Editing a minibinder against a GrpB family protein

The target is a GrpB family protein, or possibly one domain of it: MIGLKRGTVKLIIHQEKWDNEANRTIKELKDFLGNVAIDIQHIGSTAIASIHAKPIIDIVIGVYNLIDIVPYIDVLKEKELIYRGNDVSNQILFVKGDFEKDIRTHHIHVVKWDGIEWNNYINFRDYLNAFPLKAKQYDNLKQGLANKFYNDRKQYTKGKQQLIDNFLIEARIWKGK

The starting binder is: MSERQRRLERELRALKRRATIMAAQGRDDAEAQEVLELYLRVYRIVNGIDDDDEEDLMDEFKSAKYN

Here is the predicted structure of the unmutated complex.
Amino acid sequence: MIGLKRGTVKLIIHQEKWDNEANRTIKELKDFLGNVAIDIQHIGSTAIASIHAKPIIDIVIGVYNLIDIVPYIDVLKEKELIYRGNDVSNQILFVKGDFEKDIRTHHIHVVKWDGIEWNNYINFRDYLNAFPLKAKQYDNLKQGLANKFYNDRKQYTKGKQQLIDNFLIEARIWKGK
Amino acid sequence: MSERQRRLERELRALKRRATIMAAQGRDDAEAQEVLELYLRVYRIVNGIDDDDEEDLMDEFKSAKYN
Repeated sequence: MIGLKRGTVKLIIHQEKWDNEANRTIKELKDFLGNVAIDIQHIGSTAIASIHAKPIIDIVIGVYNLIDIVPYIDVLKEKELIYRGNDVSNQILFVKGDFEKDIRTHHIHVVKWDGIEWNNYINFRDYLNAFPLKAKQYDNLKQGLANKFYNDRKQYTKGKQQLIDNFLIEARIWKGK
Repeated sequence: MSERQRRLERELRALKRRATIMAAQGRDDAEAQEVLELYLRVYRIVNGIDDDDEEDLMDEFKSAKYN
């Protein structure tokens, strides 16, 4: 299953089709963006094999400068990737889904390649894939929060933040960057 | 189509041209940041990306980071 109604929280067991869809999307983006995209990777909880996740594919695109994406925003819209985020200082968010039903299937995060946000995304994924006990800790927290806040995405996200921040520190030390 | 809409669309095209030139020049300075931020702001207005409040957009952004 890929797709979730916006504002809701439903966690499902890891699906092989998430990896397949991420790979399909990455190939399409590489062909489309060419040299503007330094690297494109599957990230977030759907890229962590041992945990439950919202069935929304998260992908990060690394660029040299965020302004480099501007010439492509209208063409990304033609590929059903819609500019959504207003957080220009940190990253640019595109989304895909069934907008009539308010369903999201993909989040595309554009960040400065090898910057803080790029390394945080890569390190978080790699750390939790490398350390099953840490992944289990995160999975247990998320499942508890999802059960409590299944219609309150804001409280679910807030409840995760301290553990995420701790893992990012640990992962940076482990990775060395 | 209103005069406000036509003016905003003209502004958006001009900002896109400036941003494209700056991208080709490899610009990453304060002026490039300002052009990017203004382009995206006008882009949202022109394309009707304001049917969610700013807090909901930020919440979606935050929730997307680590799912």

All structures here are computed, and every statement about binding is a prediction drawn from the modelled interface, not a measurement.

Round 1. Q33->Y + N67->D leaves predicted affinity about unchanged. In binder helix 2, Y33 rests against target S89, which Q33 only grazed. At the binder's C-terminus, N67 hydrogen-bonded to the backbone of target K54 and I56. D67 instead forms backbone hydrogen bonds with target S45 and salt bridges with K54 and K160, but it also lies near the target's acidic D58. That repulsion may offset the new attraction. The starting design remains the current lead.

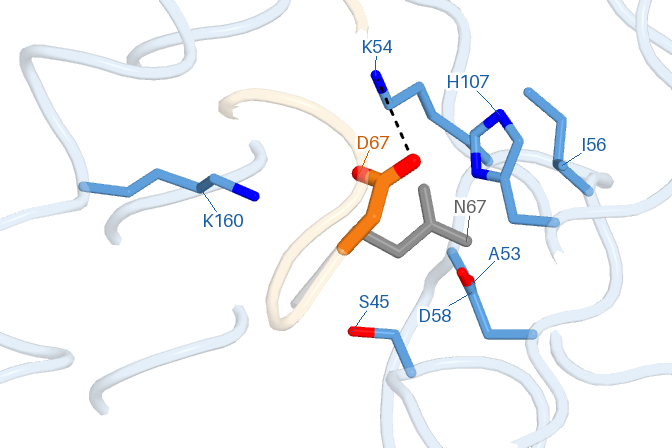
N67->D near target S45, K54, D58 and K160, with the old side chain gray, the new one orange and target residues blue. Each close-up shows one of several predicted models, with close polar atoms joined by dashes; the description keeps to bonds found in a majority of the models.

Round 2. With M22->Q + L36->M, the binder is less likely to bind, by the model. M22, in helix 1, lay against target I67, and the more polar Q22 hardly reaches it. In helix 2, M36 keeps leucine's contacts with target L66 and I67 but loses V88 and I92. Thinner cover over this hydrophobic patch is a plausible cause, though the pair cannot show which edit matters. Neither is kept.

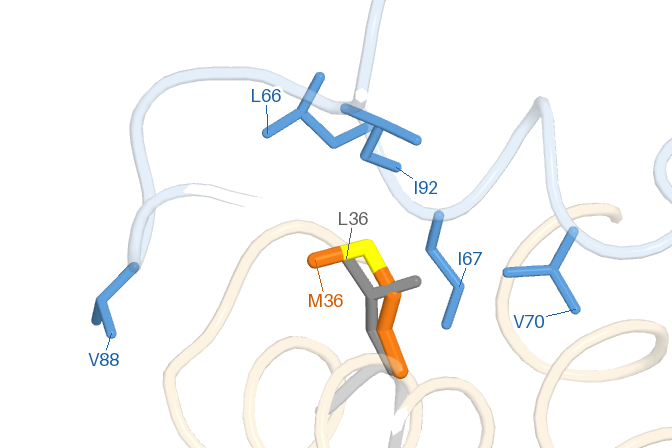
L36->M among target L66, I67, V70, V88 and I92.

Round 3. Q33->N + D51->N makes no real difference to predicted affinity. Binder residue 33 stays at the fringe, brushing target S89, and loop residue 51 has no lasting target contact as either acid or amide. With so little to gain or lose at these positions, the current lead stands.

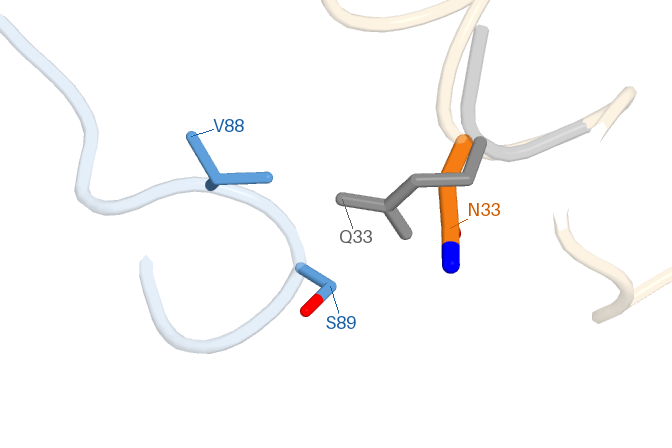
Q33->N beside target V88 and S89.

Round 4. Y43->W + N67->S gives higher predicted affinity. In binder helix 2, Y43 lay against target I73 and Y83 and hydrogen-bonded to D74. W43 retains all of this and also reaches target K77 and I82, as suits a broader ring that still carries a hydrogen-bond donor. At the terminus, S67 makes backbone hydrogen bonds with target S45 and a hydrogen bond to K54, without bringing an acidic side chain near D58. Either edit could be responsible, and both enter the current lead.

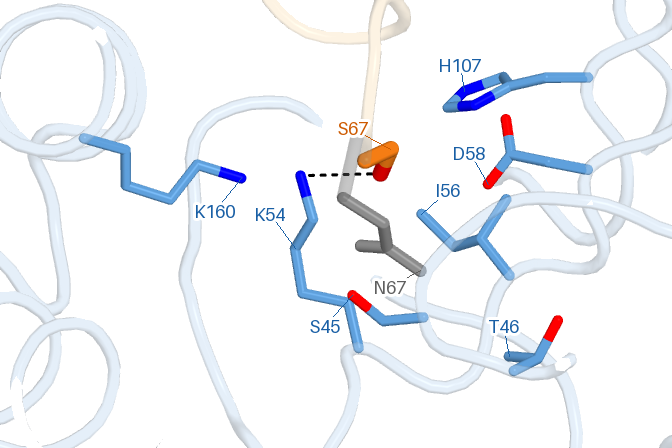
N67->S near target S45, K54, I56 and D58.

Round 5. R44->Y + S63->E makes the binder more likely to bind, by the model. Binder R44 lay on target Y83 and hydrogen-bonded to it and to the G85 backbone. Y44 stays on Y83 and hydrogen-bonds to R84 instead. In helix 3, residue 63 keeps target R153 and exchanges T157 for K154. Removing a positive charge near target R84 and adding a negative one near R153 and K154 could both help, although E63 forms no salt bridge. The pair is carried forward, with the credit undivided.

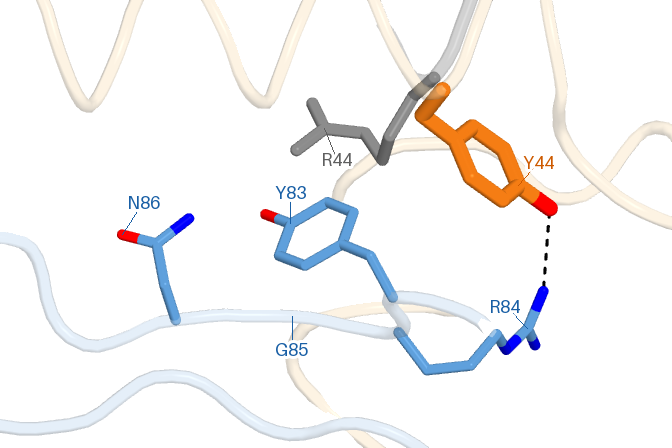
R44->Y beside target Y83, R84, G85 and N86.

Round 6. After K65->R + Y66->W, predicted affinity is much as before. Binder R65 preserves lysine's salt bridge with target E117 and backbone hydrogen bond to Y121. Binder W66 occupies the same hydrophobic site as tyrosine, formed by target Y121, F124, I164 and L168, and also touches N120. The site seems to accept either ring without rewarding the larger one. The current lead is unchanged.

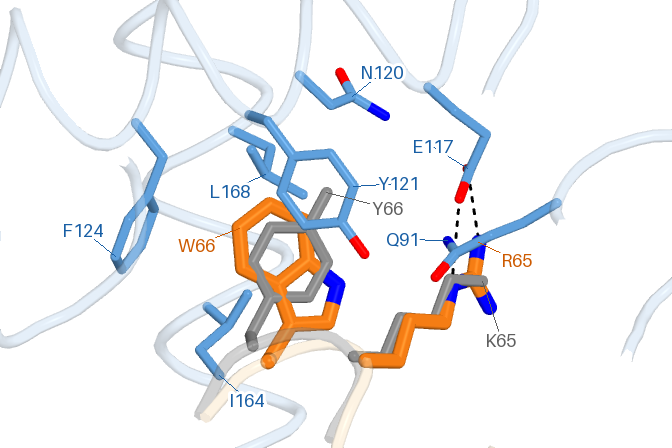
Y66->W and K65->R with target E117, N120, Y121, F124, I164 and L168.

Round 7. A23->N + E60->I sends predicted affinity far lower. E60, in binder helix 3, formed salt bridges with target R6, R84 and R104. Isoleucine cannot pair with these arginines and only skims R6 and L93. In helix 1, residue 23 moves from target I67 to D68, while nearby binder T20, G26 and D28 lose contacts with target P71, N65 and K112. The lost charge pairing is a likely cause, but the disturbed helix 1 region could matter too. Both edits are dropped.

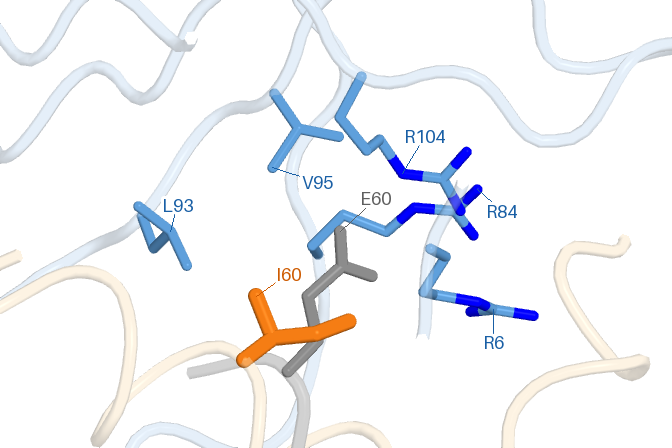
E60->I facing target R6, R84, L93 and R104.

Round 8. I49->V + E60->Y yields a design that is less likely to bind, by the model. In the binder loop, V49 touches target I82 and F99 just as isoleucine did. Y60 spreads across target R6, R84, L93, V95, R104 and H107, hydrogen-bonding to H107, but the salt bridges of E60 are gone. Together with round 7, this suggests that the arginine cluster needs a negative charge more than broad contact. The current lead keeps I49 and E60.

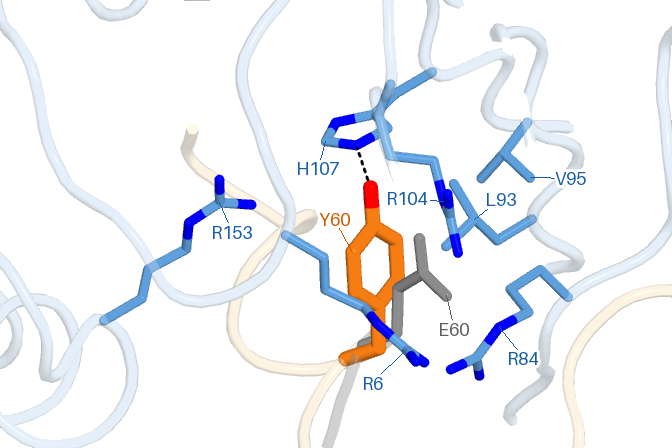
E60->Y among target R6, R84, L93, V95, R104 and H107.

Round 9. D59->E + K65->R holds predicted affinity about level. In binder helix 3, the longer E59 still touches target K154 but no longer forms a salt bridge with it, while R65 again reproduces lysine's bonds to target E117 and Y121. The bridge to K154 therefore appears dispensable here. Neither edit is adopted.

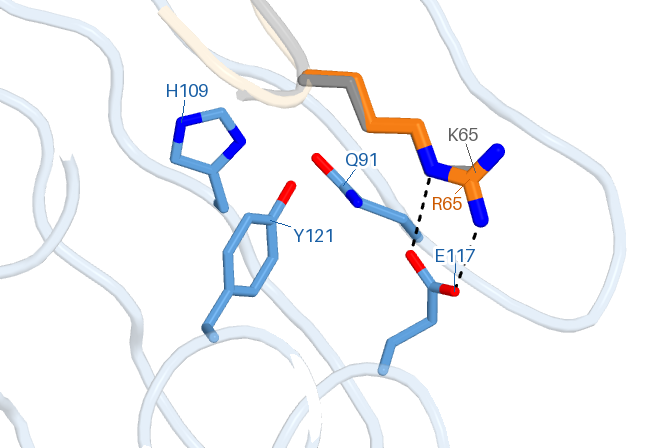
K65->R near target Q91, H109, E117 and Y121.

Round 10. With Y39->L + L40->V, the binder is far less likely to bind, by the model. Both edits shrink side chains in the middle of helix 2. Residue 39 leaves target V70 and I73 for Y83, and residue 40 keeps Y83 and touches G85 but loses N86 and I92. Binder L36 also loses target I92, and binder W43 loses its hydrogen bond to D74. The smaller pair probably fills this hydrophobic surface poorly, and valine is also less suited to a helix. The current lead stays.

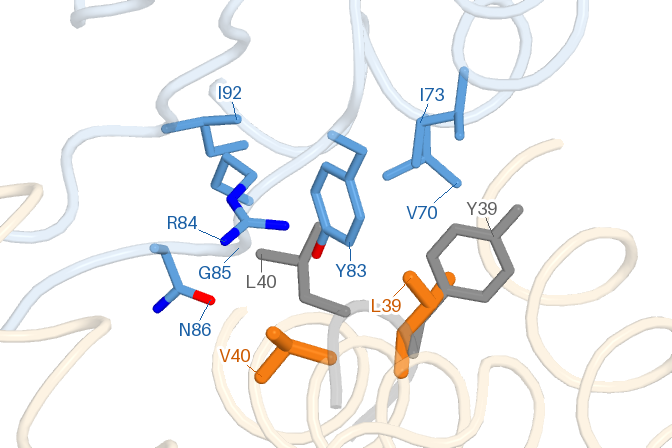
L40->V and Y39->L against target V70, I73, Y83, G85 and I92.

Round 11. D28->S + E37->W has little effect on predicted affinity. In the loop after binder helix 1, S28 stays against target N65 but gives up the salt bridge to K112. In helix 2, W37 loses glutamate's contact with target V88 and only brushes N86. The bridge seems to contribute little, and a large ring finds little to hold here. Neither edit is retained.

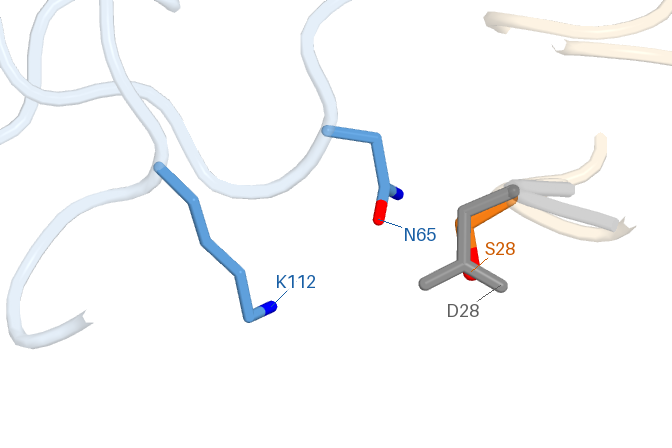
D28->S beside target N65 and K112.

Round 12. Predicted affinity is lower with F61->M + E63->M, both in binder helix 3. The ring of F61 covered target G85, N86, D87, Q91 and L93, whereas M61 loses N86 and Q91. M63 keeps target R153 and K154 and adds T157, but offers these basic residues no opposite charge. Losing the flat ring, the acid or both could explain the decline. The current lead is kept.

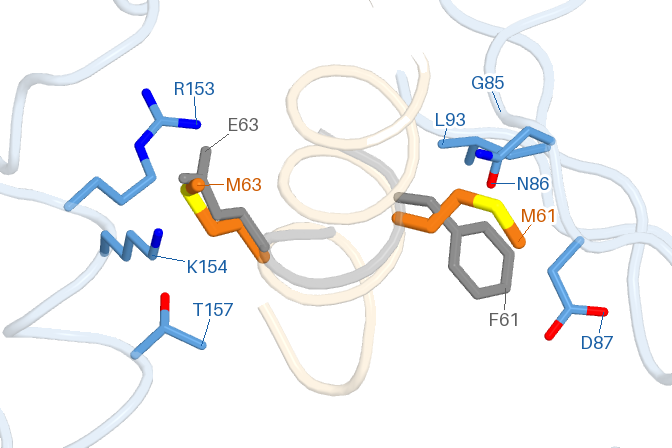
F61->M and E63->M with target G85, N86, D87, L93, R153, K154 and T157.

Round 13. L36->M + E37->A leaves the binder about as likely to bind, by the model. Binder M36 holds target L66 and I67 but loses I92, and A37 only grazes V88. Since methionine is tolerated at 36 here, M22->Q becomes the likelier cause of the decline in round 2, though the lead has changed in between. These edits are not carried forward.

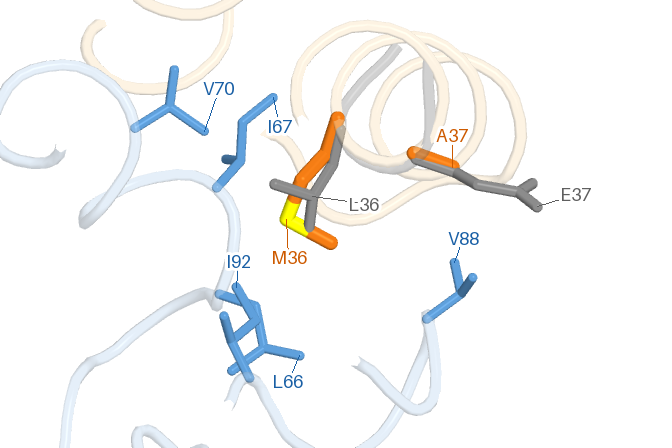
L36->M and E37->A near target L66, I67, V88 and I92.

Round 14. K16->R + F61->Y produces no clear shift in predicted affinity. In binder helix 1, residue 16 trades its salt bridge with target D74 for a hydrogen bond to the P71 backbone. Binder Y61 loses target L93 but keeps G85, N86, D87 and Q91. Unlike the methionine of round 12, it preserves the aromatic ring and the reach to N86 and Q91, which may be why it is tolerated. The current lead stands.

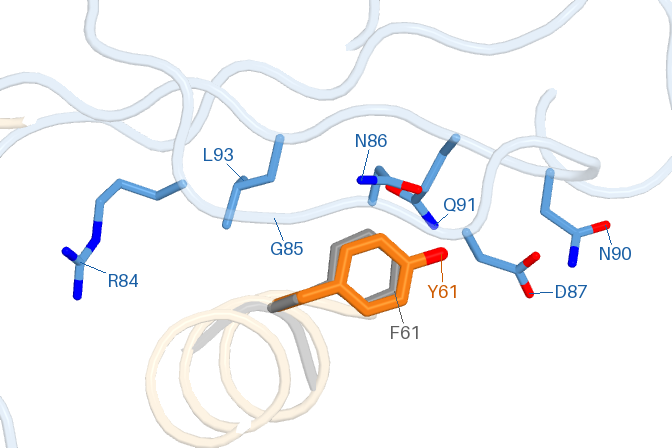
F61->Y over target G85, N86, D87, Q91 and L93.

Round 15. D50->E + E63->K results in lower predicted affinity. In the binder loop, E50 keeps the salt bridges with target R6 and R84 and adds R104, but approaches the acidic D102. Binder K63 sets a positive charge against target R153 and K154, and binder D59 loses its bridge to K154. Either clash of like charges could be responsible, though a preference for an acid at 63 would also fit rounds 5 and 12. Both edits are discarded.

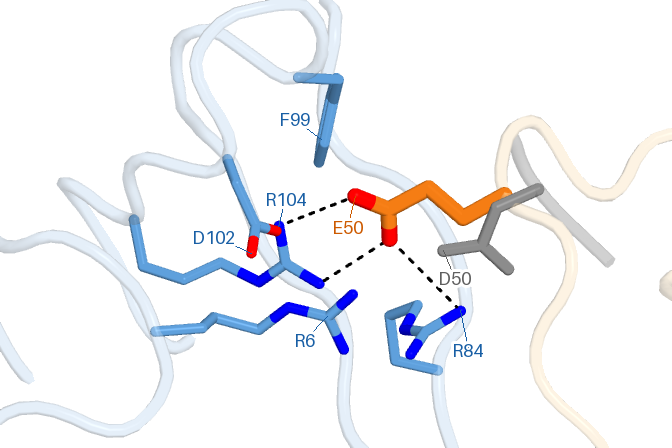
D50->E near target R6, R84, D102 and R104.

Round 16. With E37->A + K65->R, predicted affinity stays about the same. Binder A37 still touches target V88, so the glutamate seems unnecessary for that contact. Binder R65 once more bonds to target E117 and Y121 as lysine does. The current lead is not replaced.

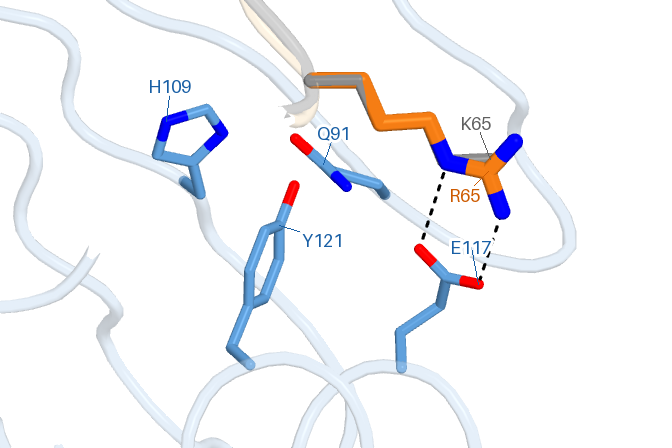
K65->R beside target E117 and Y121.

The best design overall is the one from round 5, carrying Y43->W + R44->Y + S63->E + N67->S. Its modelled interface is confident, and its predicted affinity is far higher than that of the starting design.

Its sequence is: MSERQRRLERELRALKRRATIMAAQGRDDAEAQEVLELYLRVWYIVNGIDDDDEEDLMDEFKEAKYS

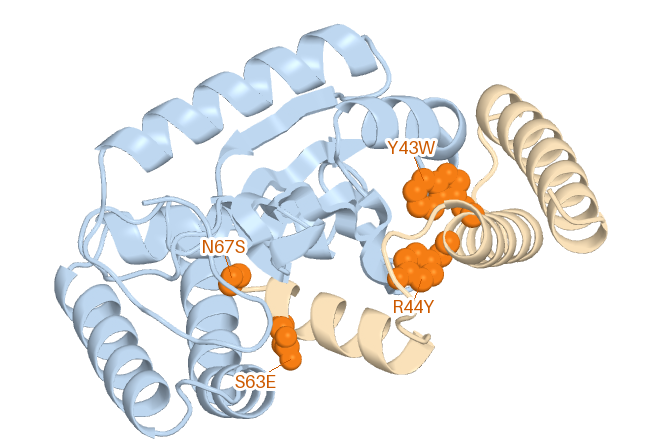
The whole final complex, with the target pale blue, the binder pale orange and the side chains that differ from the start shown as orange spheres.

Because every round paired edits, the preferences at single positions remain inferences. The predictions favor large hydrophobic side chains along binder helix 2, with Y39, L40, W43 and Y44 covering target V70, I73, I82, Y83 and I92. Nonpolar M22 and small A23 appear to suit target I67. Further along the binder, the model favors an acid at 60 for target R6, R84 and R104, an acid at 63 beside R153 and K154, and an aromatic ring at 61.

At the binder's tail, either lysine or arginine at 65 pairs with target E117, tyrosine or tryptophan at 66 fills the site around Y121 and F124, and a small, neutral serine suits 67. Binder positions 28, 33, 37 and 51 look permissive. The predictions argue against shrinking 39 and 40 together, putting polar residues against target I67, removing the charge at 60, or placing like charges next to the target's own, even when the edit adds contacts.